Substitutions in a minibinder against ribosomal protein bS6

The starting design is a 68-residue minibinder whose two helices lie across the strands of its target, the small ribosomal subunit protein bS6, while the connecting loop pairs with one strand through backbone hydrogen bonds. Every structure and binding effect here is computed, not measured.

Target: MKRYEGLFILNGSITKEDTIKEVIEKITQEIIAVGGRVETIQKMDKRPFARVANKKHTSGYYVNFVFECQPTVLANLRNKFAFDEQIFRIIFTCASKKSLAVANEEKQKQ

Starting design: SSAIEELVAKYRRIFEKIRASPDGVVVEEDDEGGVVVELNEPGPDARAFALEALAPQFLWQLRRLLSQ

Predicted starting complex, target first:
């Protein structure tokens, strides 16, 4: 199990808060389905793209997931969303290690 | 703080790897060096998009750390 961050850029045409919540739940369930575990969900803002590479996509709604899964299933997770019109793009990165989280807790005690 | 330094170091490394990648990107790594990224659309703008999407993510996380 490794900790990852998934920056999910949702289709900017989504305007309803309930729809955003449904997409977030869908992503959560797919992470669970591949044996992963969601740690944190960070809803950000709708943001315009500085460069409009695809004229049909001028903005997106950003949601960051911190989750754990086996490295070997990360590609499966990516592929599950490949045909999802609600999710424009996904960028996975490695998250900080648990040792950083423990260090932060020790600083809080000061 | 060390949390801010770790965040900066993480994104500096990510941006360096993306800039050094093909237009379609990919990256990966690991071996405790982290990163990943990949790419959803092979196209002439995927690299530029990745840099532009991750910059506001970095700033958003930095702002949260600074507001604590």
């Amino acid at each position: 199990m490794k900790r990852y961050e998934g920056l999910f850029i949702l289709n900017g045409s989504i305007t309803k808060e309930d729809t955003i919540k449904e997409v977030i739940e869908k992503i959560t369930q797919e992470i669970i389905a591949v044996g992963g575990r969601v740690e944190t969900i960070q809803k950000m803002d709708k943001r315009p793209f500085a460069r409009v590479a695809n004229k049909k996509h001028t903005s997106g709604y950003y949601v960051n997931f911190v989750f754990e899964c086996q490295p070997t299933v990360l590609a499966n997770l990516r592929n599950k969303f490949a045909f999802d019109e609600q999710i424009f793009r996904i960028i996975f990165t490695c998250a900080s290690k648990k040792s950083l989280a423990v260090a932060n807790e020790e600083k809080q005690k000061q | 703080s060390s949390a801010i330094e770790e965040l900066v170091a993480k994104y500096r490394r990510i941006f360096e790897k993306i800039r050094a990648s093909p237009d379609g990107v990919v990256v990966e790594e690991d071996d405790e060096g982290g990163v990943v990224v990949e790419l959803n659309e092979p196209g002439p703008d995927a690299r530029a998009f990745a840099l532009e999407a991750l910059a506001p993510q970095f700033l958003w996380q930095l702002r949260r750390l600074l507001s604590q």

Each design modifies the parent, the best design so far. Substituted positions belong to the binder, and the residues they contact belong to the target.

Q: Binder K10 and D30 form salt bridges with target E5 and K2. What follows from K to D at position 10 and D to M at position 30?

A: Predicted affinity decreases. D10 hydrogen-bonds to S99 and M30 rests against Y4, probably a poor exchange for two charge pairs.

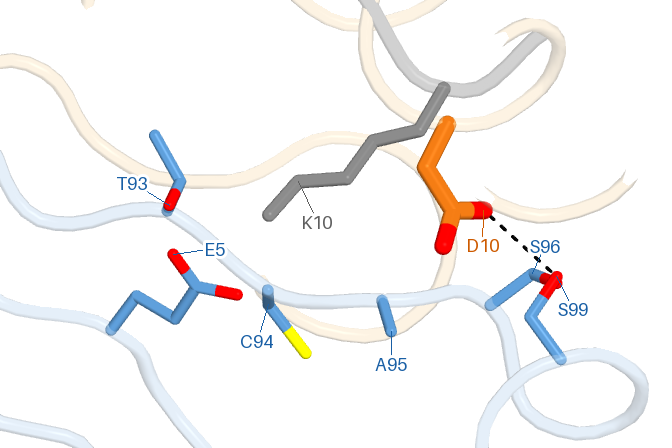
K to D at position 10 near target E5 and S99, with the old side chain gray, the new orange and target residues blue. The close-ups each come from a single predicted structure, whose polar contacts are dashed; the text goes by what most predictions agree on, which may be fewer bonds.

Q: Binder S2 has no lasting contact, D30 pairs with K2, and V37 bonds to the F92 backbone. What about S to F at position 2, D to P at position 30 and V to I at position 37?

A: They are expected to hurt. P30 loses the salt bridge and I37 only grazes F92, suggesting a less well-seated loop.

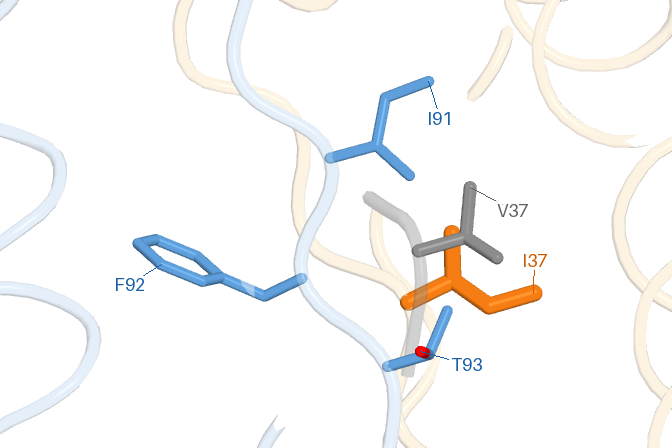
V to I at position 37, with target I91, F92 and T93.

Q: Suppose that backbone-paired valine goes from V to L at position 37, with E to D at position 6, which lacks a stable partner?

A: This is predicted to diminish binding. L37 keeps the backbone bond and adds packing against L74 and F92, while D6 brushes S99. These contacts do not explain the decline.

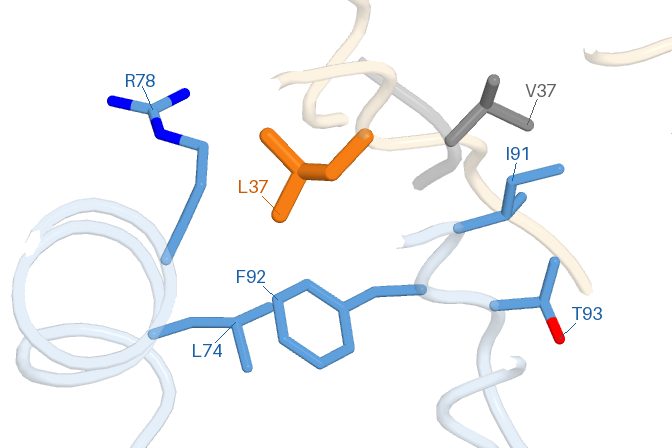
V to L at position 37, with target L74 and F92.

Q: Binder V35 bonds to the C94 backbone, and E52 pairs with R51. What if both shrink, V to A at position 35 and E to D at position 52?

A: The pair is predicted to be harmful. D52 keeps the salt bridge, but A35 hardly reaches C94, so weaker strand pairing may contribute.

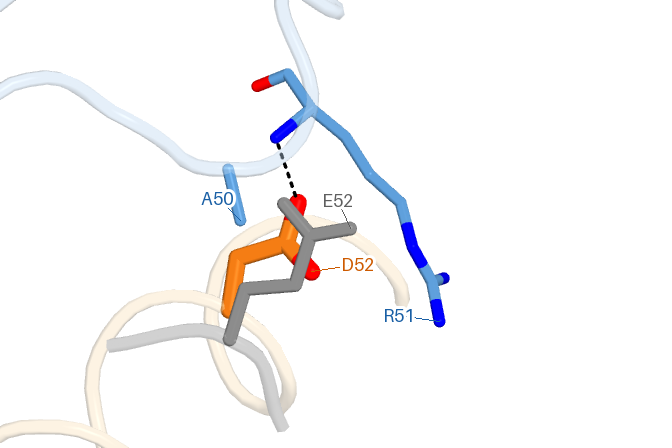
E to D at position 52, with target A50 and R51.

Q: Binder E38 pairs with R78, E52 pairs with R51, and A53 touches Y62. How do E to Q at position 38, E to D at position 52 and A to L at position 53 fare?

A: Predicted affinity decreases sharply. The binder cannot be placed reliably, so crowding by the larger L53 is only a guess.

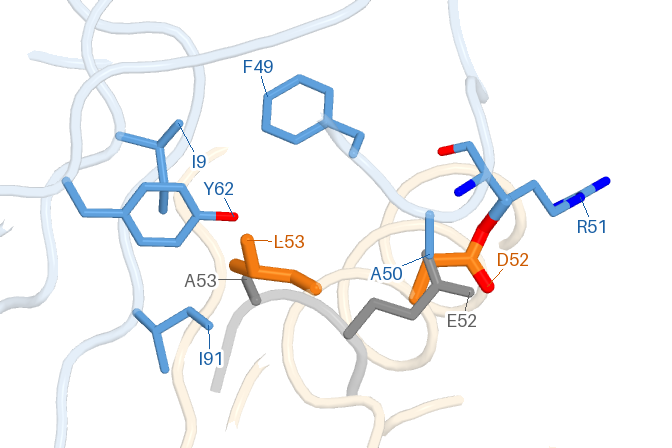
E to D at position 52 and A to L at position 53, with target R51 and Y62.

Q: And if only those partners of R78 and R51 change, E to I at position 38 and E to D at position 52?

A: This is expected to hurt badly, again with no dependable arrangement. Such a loss therefore does not require L53, though its cause is unclear.

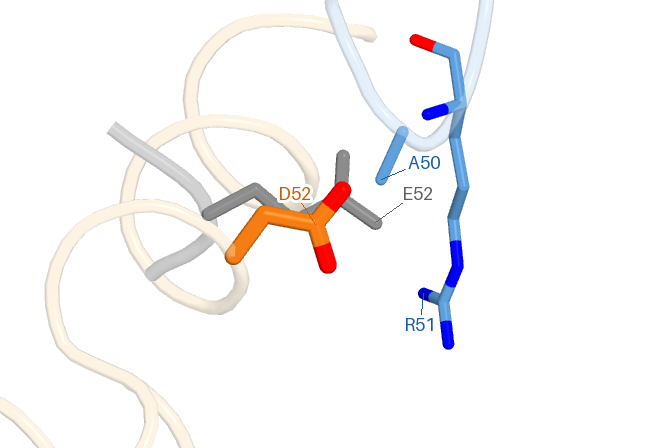
E to D at position 52, overlaid on the parent's pose beside target A50 and R51.

Q: Binder E38 and E41 form salt bridges with R78 and R89. What comes of reversing both charges, E to R at position 38 and E to K at position 41?

A: It is predicted to diminish binding greatly, leaving the placement uncertain. Two positive charges facing arginines may be too much together, but neither can be blamed alone.

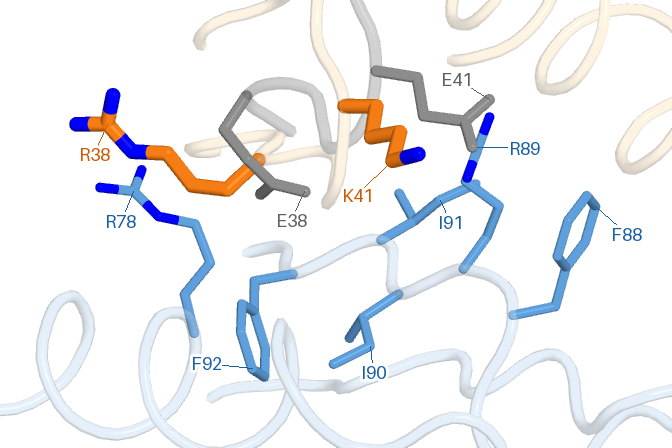
E to R at position 38 and E to K at position 41, with target R78 and R89.

Q: Binder V35 bonds to the C94 backbone, and Q61 hydrogen-bonds to E5. What do V to I at position 35 and Q to H at position 61 do?

A: Predicted affinity increases, and this becomes the parent. Both bonds persist, H61 also leans against E5, and binder Q57 gains a hydrogen bond to N64 while leaving M44. The ring's packing or isoleucine's preference for extended backbones could contribute.

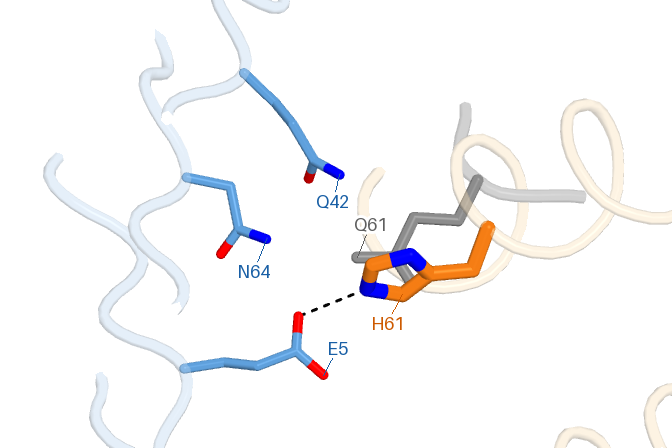
Q to H at position 61, with target E5, Q42 and N64.

Q: Binder L39 lies against I91, and E41 pairs with R89. What about L to D at position 39 and E to A at position 41?

A: They are predicted to be harmful. Both new residues touch R89, but that probably cannot replace a hydrophobic contact and a salt bridge.

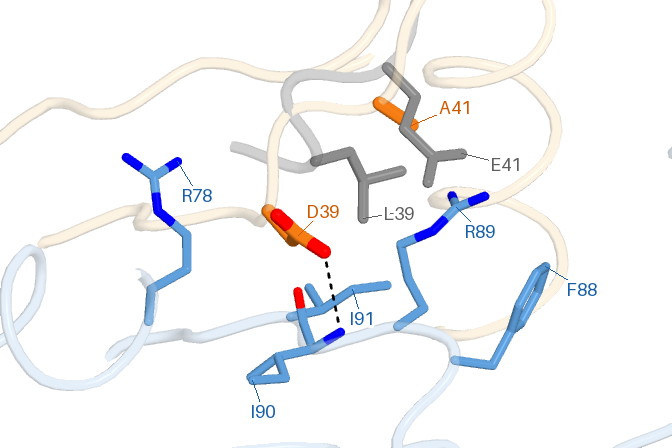
L to D at position 39 and E to A at position 41, with target R89 and I91.

Q: Binder L39, Q57 and H61 meet I91, N64 and E5, respectively. What happens with L to W at position 39, Q to N at position 57 and H to Y at position 61?

A: Predicted affinity decreases steeply. N57 and Y61 both hydrogen-bond to E5, but W39 leaves I91 and binder A53 leaves Y62. Perhaps the larger rings disturb the fit.

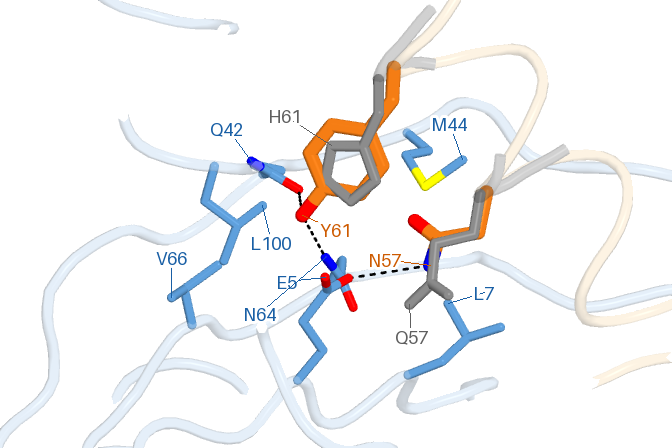
H to Y at position 61 and Q to N at position 57, with target E5 and N64.

Q: Binder I35 and E52 bond to the backbones of C94 and A50, while R64 skims Q42. What of I to P at position 35, E to L at position 52 and R to N at position 64?

A: These are expected to hurt severely. L52 touches A50 without a hydrogen bond, and position 64 loses contact. Proline has no backbone NH, which may explain the lost bond to C94.

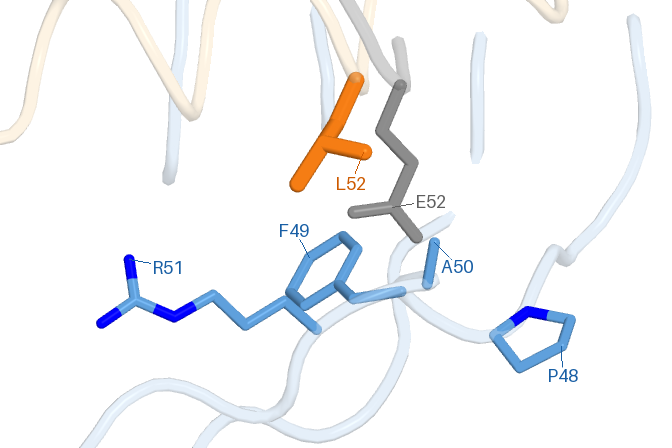
E to L at position 52, with target A50 and R51.

Q: Binder L39 and L54 share target I91. How does the design respond to L to K at position 39 and L to I at position 54?

A: The change is predicted to be very harmful. I54 stays on I91, but K39 reaches the backbones of F81, D84 and I87, and the loop's links to K2 and C94 vanish. Accommodating lysine may pull the loop out of place.

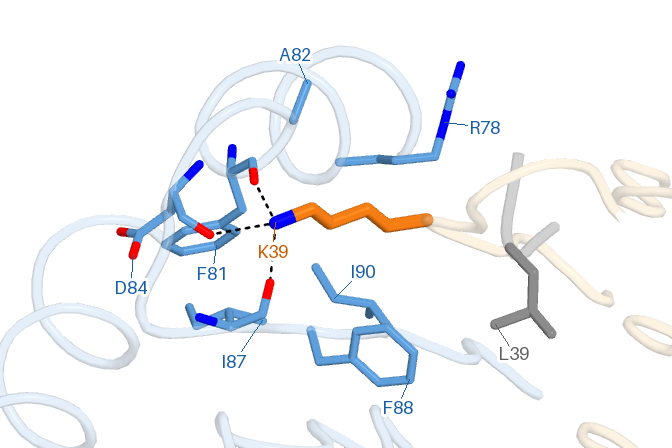
L to K at position 39, with the parent overlaid on the new pose near target F81, D84 and I87.

Q: Binder E38 pairs with R78, and A48 scarcely meets R51. What follows from E to W at position 38 and A to E at position 48?

A: They are predicted to be harmless but no better, so the parent stays. W38 covers L74, A75, R78 and F92, and E48 pairs with R51, plausibly offsetting the lost salt bridge.

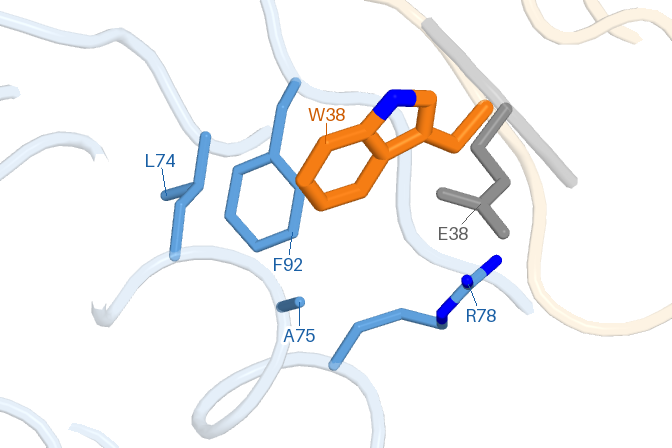
E to W at position 38, with target L74, A75, R78 and F92.

Q: Binder K10 pairs with E5, and Q57 hydrogen-bonds to N64. What about K to Q at position 10 and Q to L at position 57?

A: They are predicted to boost binding and are carried forward. Q10 touches A95, L57 nestles among L7, M44 and N64, and binder E6 gains a salt bridge with K98. Leucine probably suits that largely hydrophobic patch, though its effect is not isolated.

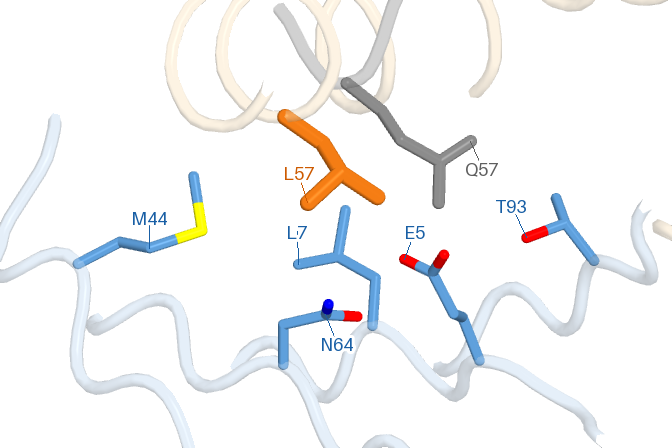
Q to L at position 57, with target L7, M44 and N64.

Q: Binder E6 now meets K98, S99 and V102, while Y11 grazes E5. What do E to Q at position 6 and Y to P at position 11 bring?

A: Predicted affinity decreases. Q6 retains only V102, and P11 has no lasting partner. The lost charge pair and proline's tendency to break helices are both plausible causes.

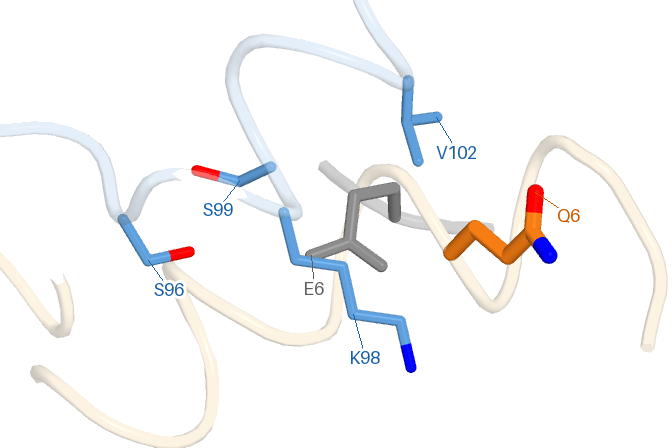
E to Q at position 6, with target K98, S99 and V102.

Q: Binder E38 pairs with R78, P56 touches R47 and Y62, and W60 covers Q42 and M44. How do E to R at position 38, P to N at position 56 and W to F at position 60 fare?

A: Together they are expected to help, giving a new parent. N56 adds a hydrogen bond to Y62, and F60 keeps both contacts. That bond and the removal of a helical proline may outweigh placing R38 near the positive R78.

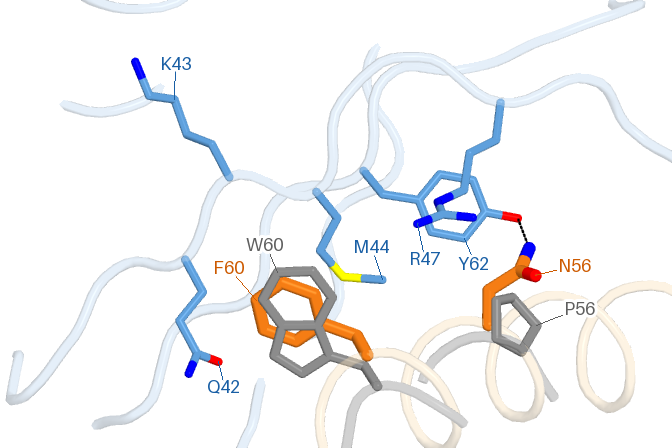
P to N at position 56 and W to F at position 60, with target Q42, M44, R47 and Y62.

Q: Binder E52 touches target F49 and bonds to the A50 backbone, while F60 covers Q42 and M44. What about E to Y at position 52 and F to S at position 60?

A: Predicted affinity is about unchanged, and the parent stays. Y52 keeps the packing without the bond, and S60 retains M44. New contacts from binder D45 to V52 and binder R64 to Q42 may compensate.

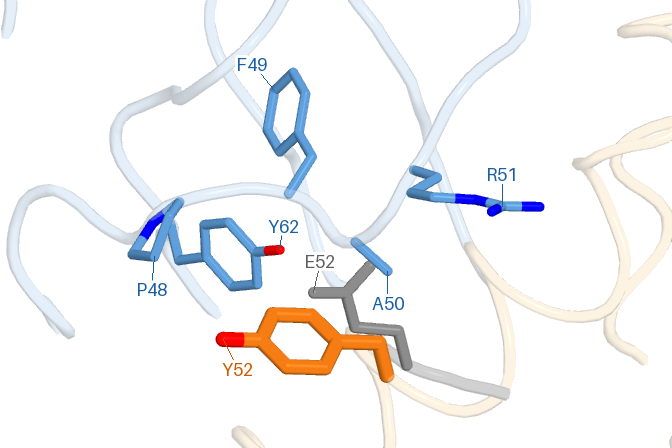
E to Y at position 52, with target F49 and A50.

Q: Binder G34 lightly brushes C94, A95 and S96, and F60 still covers Q42 and M44. What comes of G to I at position 34 and F to Q at position 60?

A: This is predicted to diminish binding. I34 only grazes C94, and Q60 keeps just M44. Since the design with S60 tolerates a similar loss, giving up glycine's flexibility may matter more.

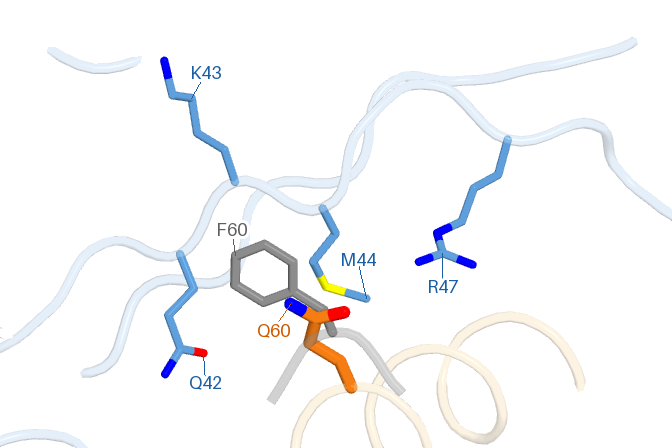
F to Q at position 60, with target Q42 and M44.

The best design carries Q10, I35, R38, N56, L57, F60 and H61. Its interface is modelled with confidence, and its predicted binding is far better than the starting design's.

Final design: SSAIEELVAQYRRIFEKIRASPDGVVVEEDDEGGIVVRLNEPGPDARAFALEALANLFLFHLRRLLSQ

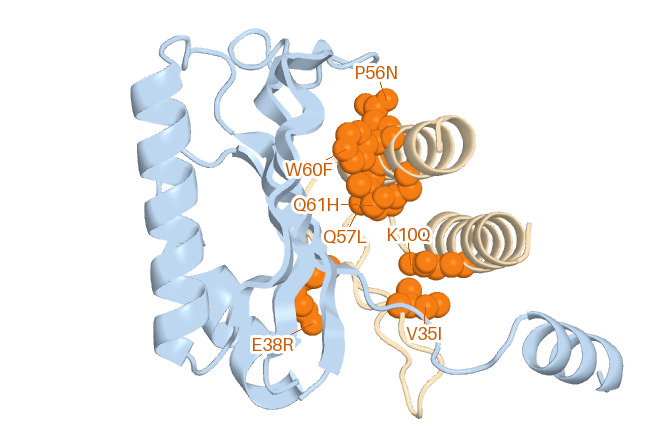
The final complex, with the target pale blue, the binder pale orange and side chains that differ from the start as orange spheres.

The predictions favor a binder loop whose backbone pairs with target C94 and F92 at positions 35 and 37, with valine or isoleucine at 35, valines at 36 and 37, leucine at 39 against I91, and glutamate at 41 facing R89. In the second helix, the best design keeps phenylalanine at 49, alanine at 53 and leucine at 54 against hydrophobic target residues. The predictions also favor leucine at 57 on L7 and M44, and hydrogen-bonding side chains at 56 and 61 for Y62 and E5. Positions 38, 52 and 60 accept varied chemistry in some combinations.

They disfavor proline at 11, 30 or 35, charge or great bulk at 39, aspartate at 52, and positive charges at both 38 and 41. Because every design combines substitutions, each of these preferences remains an inference.